# Designing a nanobody against the flagellar protein FlgN

The target was FlgN, a bacterial chaperone involved in flagellar assembly. The site lay on two helical stretches, which together presented a patch of hydrophobic side chains bordered by charged and polar ones.

Target sequence: MSDALVDKLLESFDELDRCIAVTKEVLGNKKGVPEDVVSRVNQYSDIVSKQRSLAEELRSHITGQNWSEVARHVKLINGLSTMIRDDAQAILSGAYNTVSSEKAEELLS

Starting nanobody (VHH, 114 residues): QVQLVETGGGLVQPGGSLRLSCTASGFTFSSYFMTWYRQAPGKQRELVAVINSSGDNTNYTDSVRGRFTISRDNTKNMVYLQMNSLKPEDTAVYYCNVLSGDSWGQGTQVTVSS

Computed backbone of the complex, before any changes:
């Protein structure tokens, strides 16, 4: 039962990895993308790796019934996911002057 | 050769304000999410605030939300933490870093006491 929380978080990281992959693919199909934008998107995978580490730490906290630490870790993990999705959406929808908002939103949904 | 230098700490009365600064070097600062952490005596280091690469999105731990503001200046490779309505519970050494960073600065001491 306690592993269900961690499994749910790991599923959300898989979804986030797919969002990152879509963002990279859209940028790869566009010409003139600045290198700093590419670098920003490439770092999201490092953030997701940190999120996975935090989720693995939750197993100890759940076993030890440290529920305040569990809640704190979950909030941190979910906040990071939201920031990545918002950043990717902003990059796709307006940063390059030619990306359609509707197409970007469809790819990120 | 990541280097992080935190400044701006000090002793302040409850209800007071401080502004912390962090100078970063050794990496492409403008490409990274930056964070402030704090570590109170006898406690583990905890995340306080996160700011995205461009500086237009932020998140905070619940205990500081509405009182602290993280910001950045990518032209100067600097991150800031504006701390208002300080409480004794905010007493800690404050550090900046990237989320996955293994290199730490010395931090800056914030002490809130009457």
């Amino acid at each position: 039962m306690s592993d269900a929380l961690v499994d749910k978080l790991l599923e959300s990281f898989d979804e986030l990895d797919r969002c990152i992959a879509v963002t990279k693919e859209v940028l790869g199909n566009k010409k003139g993308v600045p290198e700093d934008v590419v670098s920003r998107v490439n770092q999201y995978s490092d953030i997701v790796s940190k999120q996975r580490s935090l989720a693995e730490e939750l197993r100890s906290h759940i076993t030890g019934q440290n529920w305040s630490e569990v809640a704190r870790h979950v909030k941190l993990i979910n906040g990071l996911s939201t920031m990545i999705r918002d950043d990717a959406q902003a990059i796709l929808s307006g940063a390059y002057n030619t990306v359609s908002s509707e197409k970007a939103e469809e790819l990120l949904s | 050769q990541v280097q992080l230098v935190e400044t701006g700490g000090g002793l302040v009365q409850p209800g007071g304000s401080l502004r912390l600064s962090c100078t970063a070097s050794g990496f492409t600062f403008s490409s990274y999410f930056m964070t402030w952490y704090r570590q109170a005596p006898g406690k583990q280091r905890e995340l306080v605030a996160v700011i995205n690469s461009s500086g237009d999105n932020t998140n905070y731990t619940d205990s500081v939300r509405g009182r602290f503001t993280i910001s950045r200046d990518n032209t100067k490779n600097m991150v800031y933490l504006q701390m208002n309505s300080l409480k004794p519970e905010d007493t800690a050494v404050y550090y900046c870093n990237v989320l996955s960073g293994d290199s730490w600065g010395q931090g800056t001491q914030v002490t809130v006491s009457s």

All structures and outcomes here were computed, and none has been checked by experiment. Numbering runs sequentially along each chain and follows no antibody scheme. Every edited residue belongs to the binder, and the residues it touches belong to the target.

In the starting model, the binder's Phe33, Leu47, Val50 and Leu99 lay against the target's Tyr44, Ile47, Leu76, Leu80 and Met83. Around them, the binder's Ser31 and Asn57 hydrogen-bonded to the target's Gln43 and Asp86 respectively, and its Asp62 formed a salt bridge with the target's Lys75. Each candidate was made from the best design so far and compared with it.

## Candidate 1

The edits were Ser30→Glu, Phe33→Val, Asn52→His and Thr58→Phe. Phe33 had rested against Tyr44, Ile47 and Met83. The others made only glancing contact: Ser30 with Arg40, Asn52 with Met83 and Asp87, and Thr58 with Met83.

The candidate came out far behind in the prediction and could not be placed reliably on the target. Losing the ring at 33 plausibly left a hydrophobic gap, though the other edits may have contributed.

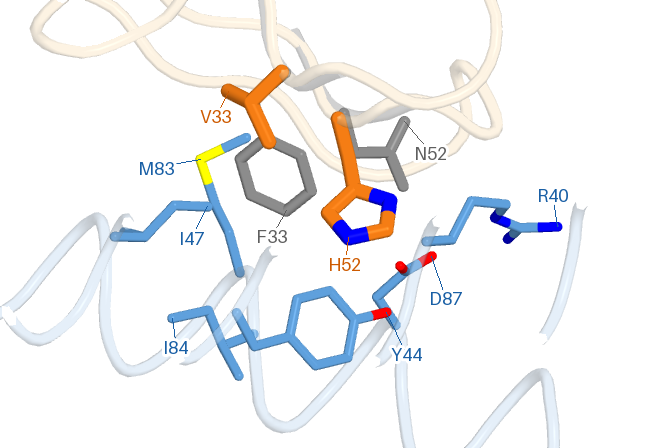
Phe33→Val and Asn52→His are overlaid on the earlier pose near the target's Tyr44, Ile47, Met83 and Asp87, with old side chains gray, new ones orange and target residues blue. Throughout, dashed lines are the polar contacts of just the one model drawn; the text counts only contacts that most of the models share.

## Candidate 2

Ser31→Thr and Tyr32→His changed neighbors in CDR1. Ser31 had hydrogen-bonded to Gln43 through its backbone, and Tyr32 had leaned on the same residue.

This pair was predicted to bind better and became the best design so far. Thr31 lacked the backbone bond but nestled against Asp36, Ser39 and Arg40, while His32 both touched Gln43 and hydrogen-bonded to it. Either threonine's extra methyl or histidine's polar ring could explain the gain.

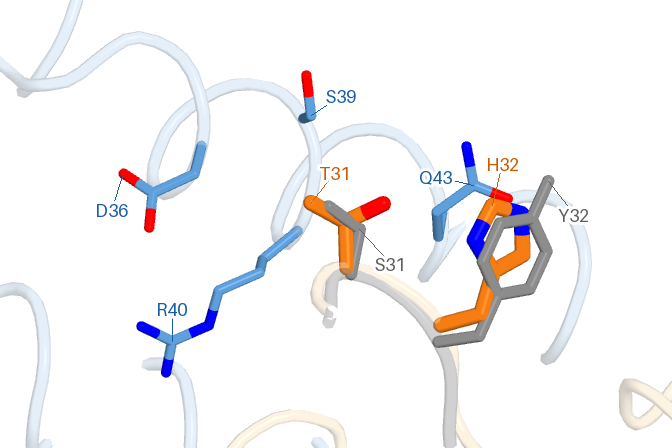
Ser31→Thr and Tyr32→His are shown with the target's Asp36, Ser39, Arg40 and Gln43.

## Candidate 3

Thr31→Val and His32→Tyr altered the contacts just described. They came with Asn59→Asp, where asparagine had grazed Gly79, Leu80 and Met83, and Leu99→Val, where leucine had met Ile47 and Leu80.

The result was superior by the score, and all four edits were carried forward. Val31 kept threonine's contacts, Tyr32 lay against Gln43, and the backbones of Val31 and Phe33 both hydrogen-bonded to Gln43, which may have seated the loop more firmly. Val99 touched Ile47 and Lys50. Asp59 lay loosely near Lys75, a favorable charge pairing, although no salt bridge appeared.

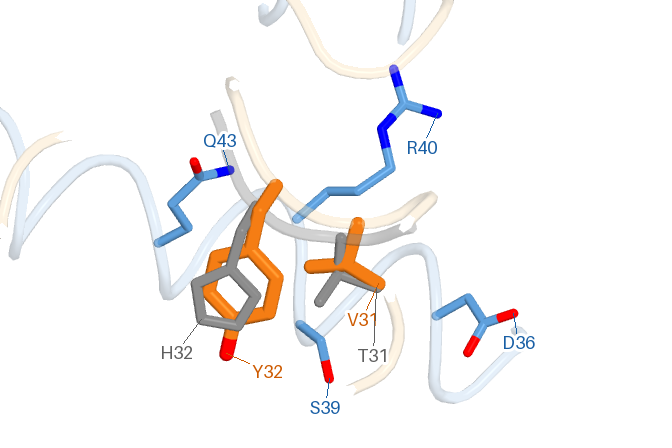
Thr31→Val and His32→Tyr are shown beside the target's Asp36, Ser39, Arg40 and Gln43.

## Candidate 4

Val99→Phe and Ser100→Tyr put two rings into CDR3. Val99 had sat against Ile47 and Lys50, and Ser100 had skimmed Asp46 and Lys50.

The candidate was a much poorer predicted binder. Phe99 added contact with Leu80, and Tyr100 met Asp46 and Ile47. However, the binder's Val31 and Phe33 lost their backbone bonds to Gln43, and Phe33 left Asp87. The added bulk may have shifted the binder enough to unseat CDR1.

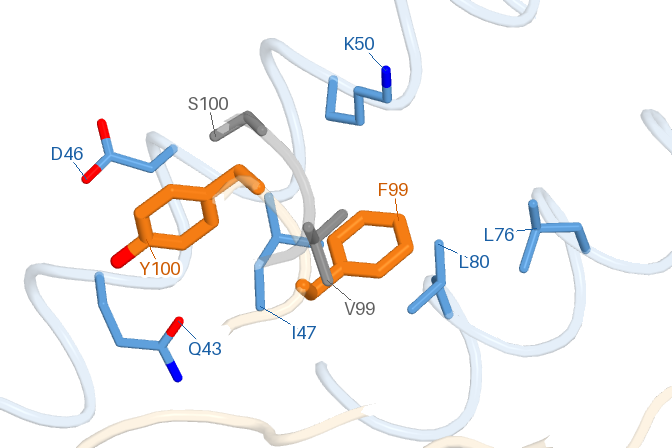
Val99→Phe and Ser100→Tyr are drawn with the target's Asp46, Ile47, Lys50 and Leu80.

## Candidate 5

Next came Tyr32→Leu and Phe33→His. Tyr32 had touched Gln43, while Phe33 had spanned Gln43, Tyr44, Ile47, Met83 and Asp87.

The pair was predicted to bind far worse, with no dependable binding geometry. Histidine is smaller and more polar than phenylalanine and probably suited the hydrophobic patch poorly, but its effect could not be separated from that of Leu32.

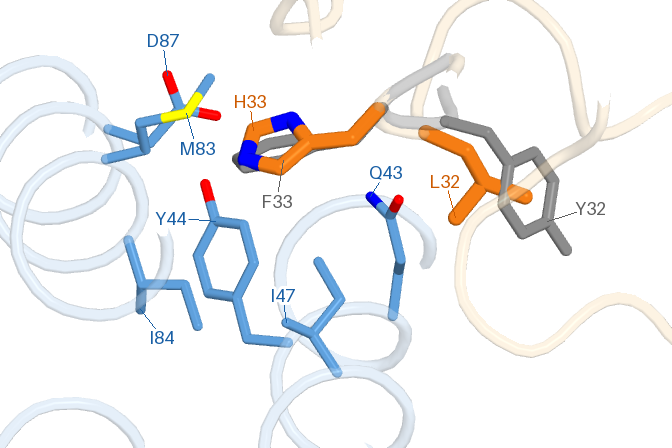
Phe33→His and Tyr32→Leu are overlaid on the earlier pose near the target's Gln43, Tyr44, Ile47 and Met83.

## Candidate 6

Ile51→Glu and Ser53→Arg introduced charges into CDR2. Ile51 had only brushed Met83, and Ser53 had been at the fringe of Arg40 and Gln43.

This candidate was far inferior by the score, and its placement was uncertain. Position 51 usually points into a nanobody's core, where glutamate is costly. Arg53 may also have been repelled by the target's Arg40.

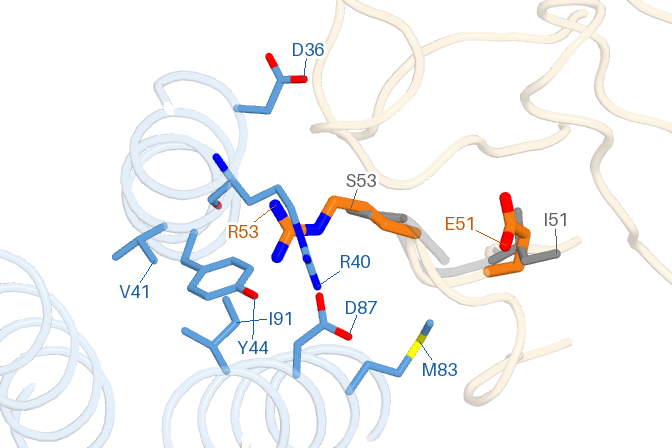
Ser53→Arg and Ile51→Glu are overlaid on the earlier pose near the target's Arg40, Tyr44, Met83 and Asp87.

## Candidate 7

Ser53→Ile and Asp59→Glu enlarged two peripheral residues. Ser53 had lightly touched Arg40 and Gln43, and Asp59 had done the same with Lys75, Gly79 and Met83.

The edits were predicted to destabilize the complex greatly. Ile53 pressed against Arg40 and Glu59 against Gly79, and the binder's Thr61 gained a hydrogen bond to Arg72. Meanwhile, the binder's Asn52 and Asn57 lost their hydrogen bonds to Asp87 and Asp86 respectively. The larger side chains may have levered CDR2 away from these acids.

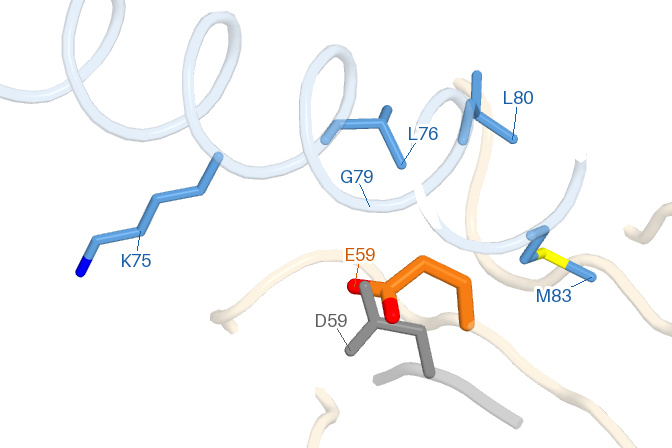
Asp59→Glu is shown with the target's Lys75, Gly79, Leu80 and Met83.

## Candidate 8

This candidate carried Val31→Leu and Tyr32→Gln. Val31 had fitted against Asp36, Ser39 and Arg40, and Tyr32 against Gln43.

It fell far behind in the prediction, which settled on no clear pose. Leucine may have reached too far for a spot that accepted valine and threonine, or flexible glutamine may have been a poor substitute for a ring.

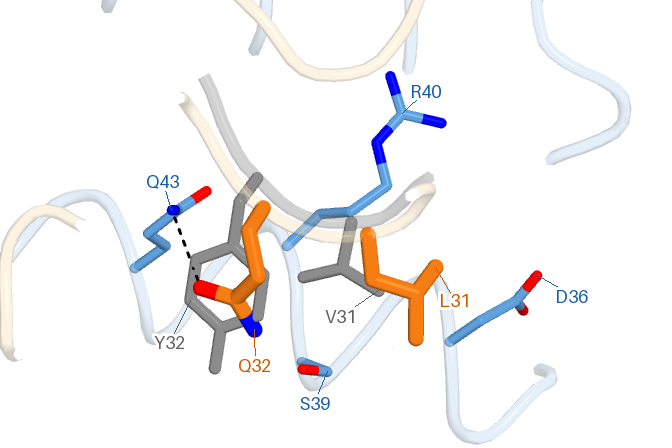
Val31→Leu and Tyr32→Gln appear beside the target's Asp36, Ser39, Arg40 and Gln43.

## Candidate 9

Tyr32→Trp enlarged the ring beside Gln43, and Ser53→Pro replaced a residue in marginal contact with Arg40 and Gln43.

Predicted binding was much worse, and the model could not dock the binder convincingly. Tryptophan could have crowded Gln43, and proline, which restricts the backbone, could have distorted CDR2.

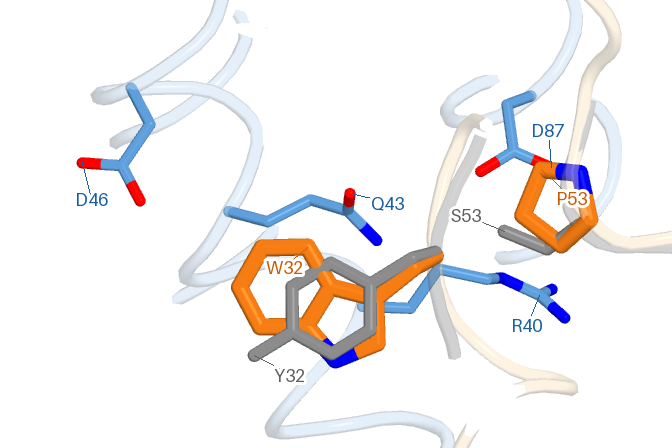
Tyr32→Trp and Ser53→Pro are shown with the target's Arg40, Gln43, Asp46 and Asp87.

## Candidate 10

The edits were Val31→Leu, Phe33→Gly, Ile51→Phe and Val99→Tyr. Val31 had contacted Asp36, Ser39 and Arg40, Phe33 the hydrophobic patch, and Val99 Ile47 and Lys50. Ile51 had scarcely reached Met83.

The combination was far inferior by the score and yielded no trustworthy complex. Glycine removed the central side chain altogether while three other positions grew, so several causes were plausible.

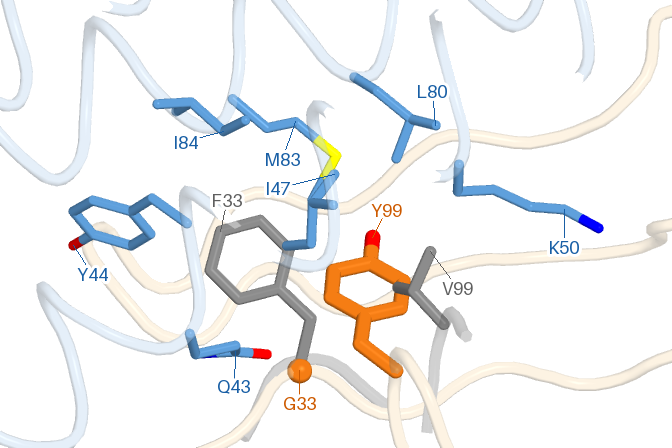
Phe33→Gly and Val99→Tyr are overlaid on the earlier pose near the target's Tyr44, Ile47, Lys50 and Met83.

## Candidate 11

Val31→Asn and Ser100→Asn placed amides in two loops. Val31 had combined its Asp36, Ser39 and Arg40 contacts with a backbone bond to Gln43, and Ser100 had lain loosely by Asp46 and Lys50.

The candidate was predicted to bind far worse. Asn31 kept the packing but lost the backbone bond, while Asn100 touched Asp46 and Lys50 and hydrogen-bonded to Ser49. These contacts did little to explain so large a drop, particularly as Thr31 had also lacked that backbone bond.

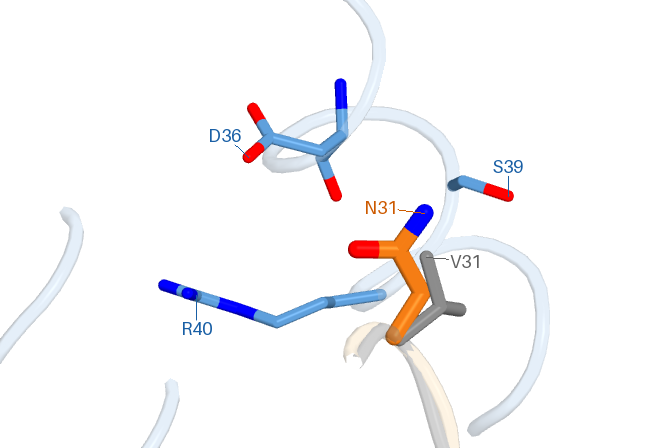
Val31→Asn is drawn with the target's Asp36, Ser39 and Arg40.

## Candidate 12

Phe33→Ile replaced the ring lying on Tyr44, Ile47 and Met83. Asp59→Asn restored the starting residue at a position just within reach of Lys75, Gly79 and Met83.

This was a far poorer predicted binder, without a reliable pose. Because earlier designs had docked with Asn59, Ile33 was the likelier cause, suggesting that hydrophobicity alone could not replace a flat ring.

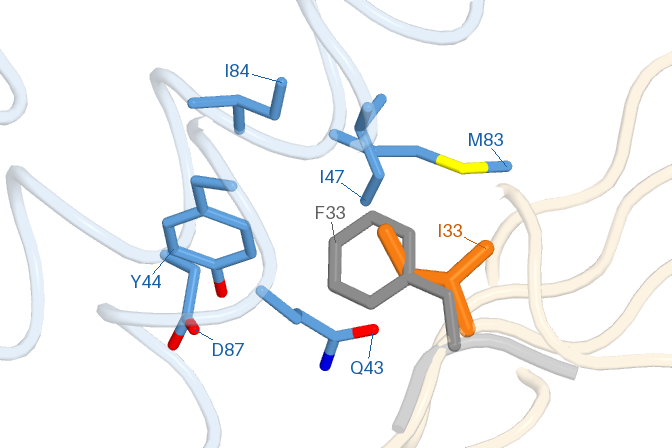
Phe33→Ile is shown among the target's Tyr44, Ile47, Met83 and Ile84.

## Candidate 13

Tyr32→Phe and Phe33→Met changed the residues on Gln43 and the hydrophobic patch. Thr58→Asn and Ser100→Asn changed slight contacts, the former with Met83 and the latter with Asp46 and Lys50.

The candidate came out far behind in the prediction, its position on the target unresolved. Flexible methionine may have filled the patch less well than phenylalanine, though the other edits clouded that reading.

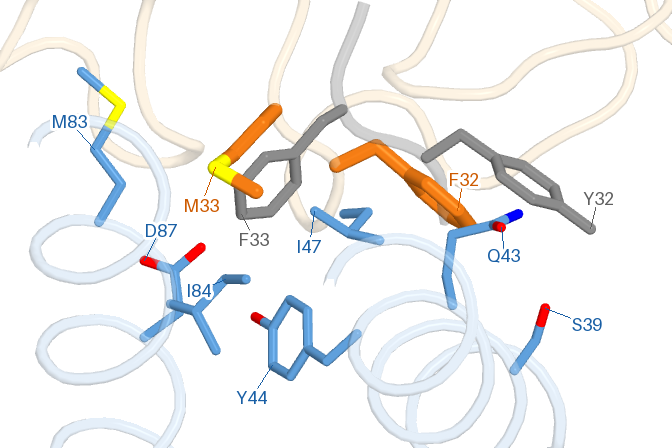
Phe33→Met and Tyr32→Phe appear with the target's Gln43, Tyr44, Ile47 and Met83.

## Candidate 14

Asn52→Phe was paired with Ser100→Asp. Asn52 had hydrogen-bonded to Asp87, and Ser100 had grazed Asp46 and Lys50.

The pair was predicted to destabilize the complex severely, and no credible pose emerged. Phenylalanine's side chain could not supply the hydrogen bond, and Asp100 may have been repelled by the target's Asp46.

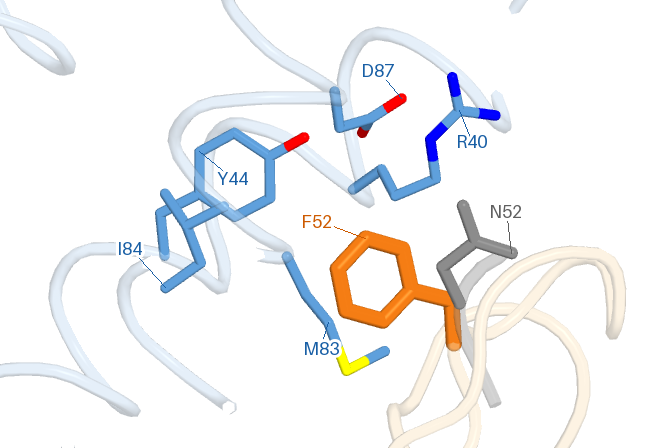
Asn52→Phe is shown near the target's Arg40, Tyr44, Met83 and Asp87.

## Candidate 15

Phe29→Val and Tyr32→Ser shrank two CDR1 residues. Phe29 had made no consistent contact with the target, and Tyr32 had rested on Gln43.

The candidate was predicted to bind worse. Val29 also stayed off the target. Ser32 hydrogen-bonded to Gln43, but the backbone bonds from Val31 and Phe33 to that residue disappeared. Either ring may have helped hold the loop in shape.

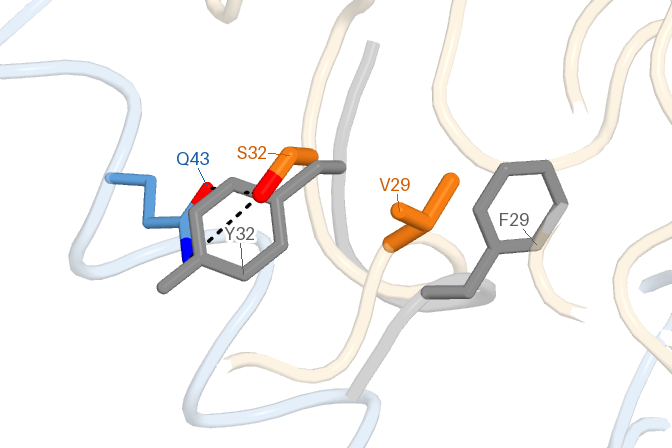
Tyr32→Ser and Phe29→Val are drawn with the target's Gln43.

## Candidate 16

Val99→Leu restored the starting residue where valine had met Ile47 and Lys50. Ser100→Thr added a methyl to a residue only loosely touching Asp46 and Lys50.

The edits were predicted to stabilize the complex, and this became the best design so far. Leu99 kept valine's partners, and Thr100 settled against Asp46 and Ile47. Modest growth probably filled space without the disruption seen with two rings, though neither edit was tested alone.

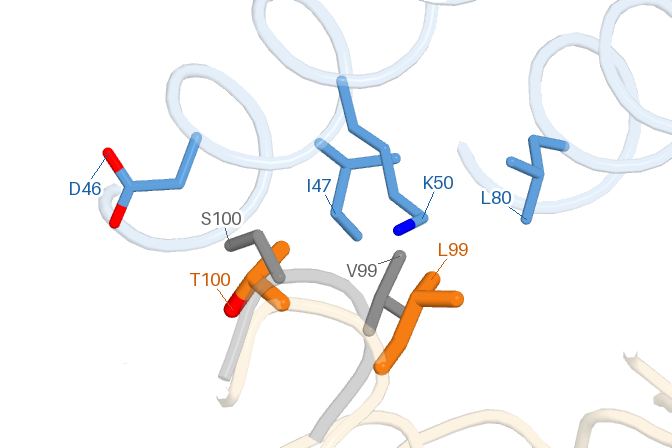
Val99→Leu and Ser100→Thr are shown with the target's Asp46, Ile47, Lys50 and Leu80.

## Candidate 17

Phe29→Val, at a position with no regular target contact, was combined with Val50→Arg. The binder's Val50 had lain against Leu80 and Met83.

The result was inferior by the score. Val29 remained out of contact. Arg50 kept valine's partners and reached Leu76, hydrogen-bonding to its backbone, but the binder's Leu47 lost contact with Leu76 and its Asp62 no longer packed against Lys75. Placing a charge among hydrophobic residues probably cost more than the bond returned.

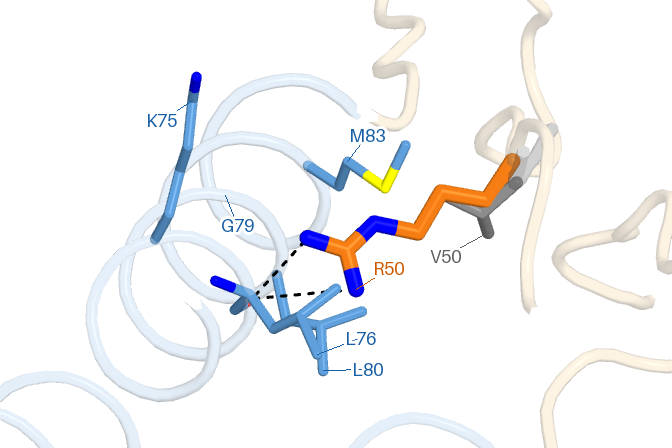
Val50→Arg is shown with the target's Leu76, Leu80 and Met83.

## Candidate 18

Here Val50→Arg, again at the contact with Leu80 and Met83, came with Asp56→Gly. Asp56 had sat near the similarly charged Asp87.

This candidate also came out behind in the prediction. Gly56 made no lasting contact, and Arg50 again bonded to the backbone of Leu76. Packing was lost between the binder's Asp62 and the target's Lys75, and between the binder's Leu99 and the target's Lys50. Arg50 was the shared suspect in these two setbacks, and it may have masked any benefit from removing the repulsion.

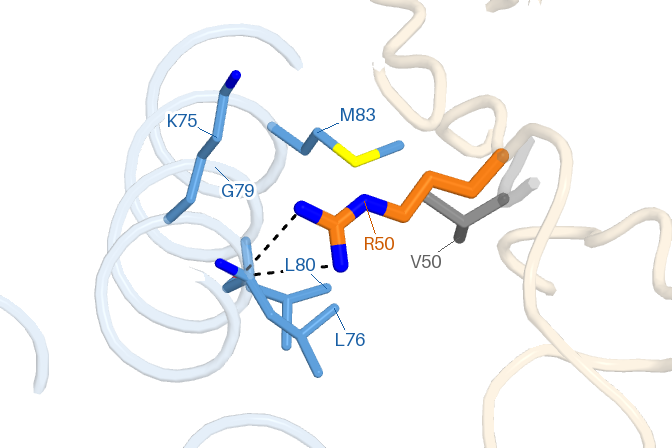
Val50→Arg appears beside the target's Lys75, Leu76, Leu80 and Met83.

## Candidate 19

The edits were Tyr32→Thr, Phe33→Trp, Asp59→His and Leu99→Gln. Tyr32 had touched Gln43, Phe33 had covered Tyr44, Ile47, Met83 and Asp87, and Leu99 had met Ile47 and Lys50. Asp59 had skirted Lys75, Gly79 and Met83.

The candidate was a much poorer predicted binder. Trp33 extended to Leu80 and Ile84 but lost Asp87 and the backbone bond to Gln43, while His59 lay against Gly79 and Met83. Thr32 hardly reached Gln43, Gln99 kept only Lys50, and the binder's Val31 and Ser53 both left Arg40. The larger ring may have displaced CDR1, though no edit could be singled out.

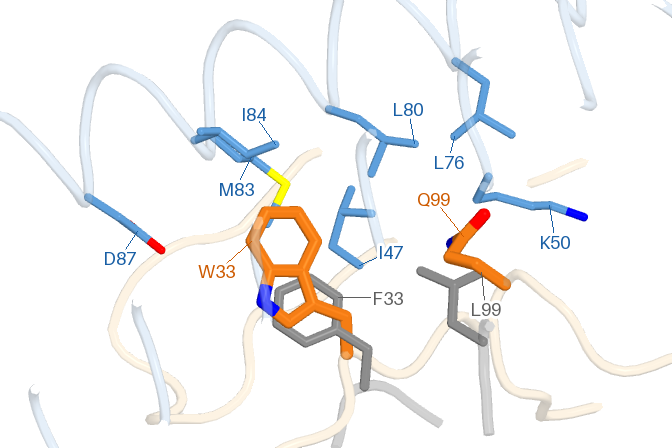
Phe33→Trp and Leu99→Gln are drawn with the target's Ile47, Lys50, Leu80, Met83 and Ile84.

## The best design and what FlgN favors

Candidate 16 was the best overall, with a confidently modelled interface and far better predicted binding than the start. Its net edits were Ser31→Val, Asn59→Asp and Ser100→Thr.

Final sequence: QVQLVETGGGLVQPGGSLRLSCTASGFTFSVYFMTWYRQAPGKQRELVAVINSSGDNTDYTDSVRGRFTISRDNTKNMVYLQMNSLKPEDTAVYYCNVLTGDSWGQGTQVTVSS

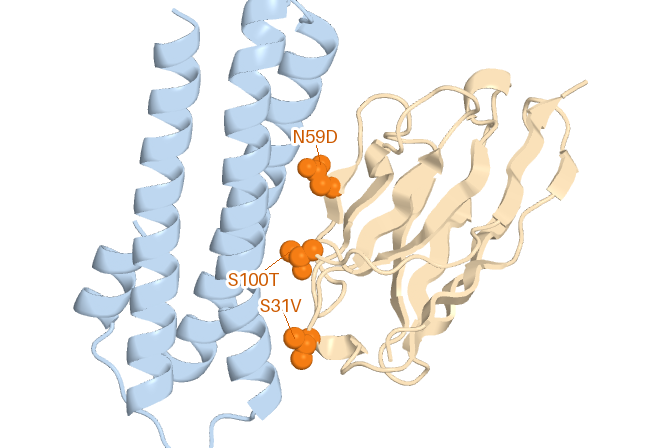
The whole final complex is shown with the target pale blue, the binder pale orange and the side chains that differ from the start as orange spheres.

The predictions favored a hydrophobic center, with the binder's Phe33 on the target's Tyr44, Ile47 and Met83. Every candidate that replaced this phenylalanine fell far behind, although always alongside other edits. Aliphatic side chains completed the center: the binder's Leu47 on Leu76, Val50 on Leu80 and Met83, and leucine or valine at 99 on the target's Ile47 and Lys50.

At the edges, the predictions favored small branched residues at binder positions 31 and 100, and tyrosine or histidine at 32 against the target's Gln43. They also favored keeping the polar anchors: the CDR1 backbone on Gln43, Asn52 on Asp87 and Asn57 on Asp86. In the final model, the binder's Glu46 and Asp62 added salt bridges to the target's Arg72 and Lys75 respectively. Its Asp56 remained close to the target's Asp87, a possible repulsion never tested alone.

The predictions argued against designs with rings at binder positions 99 and 100, arginine at 50, or replacements for Ile51 and Ser53. New local contacts repeatedly failed to help when established ones were lost elsewhere, so small edits that preserved the anchors were the most promising.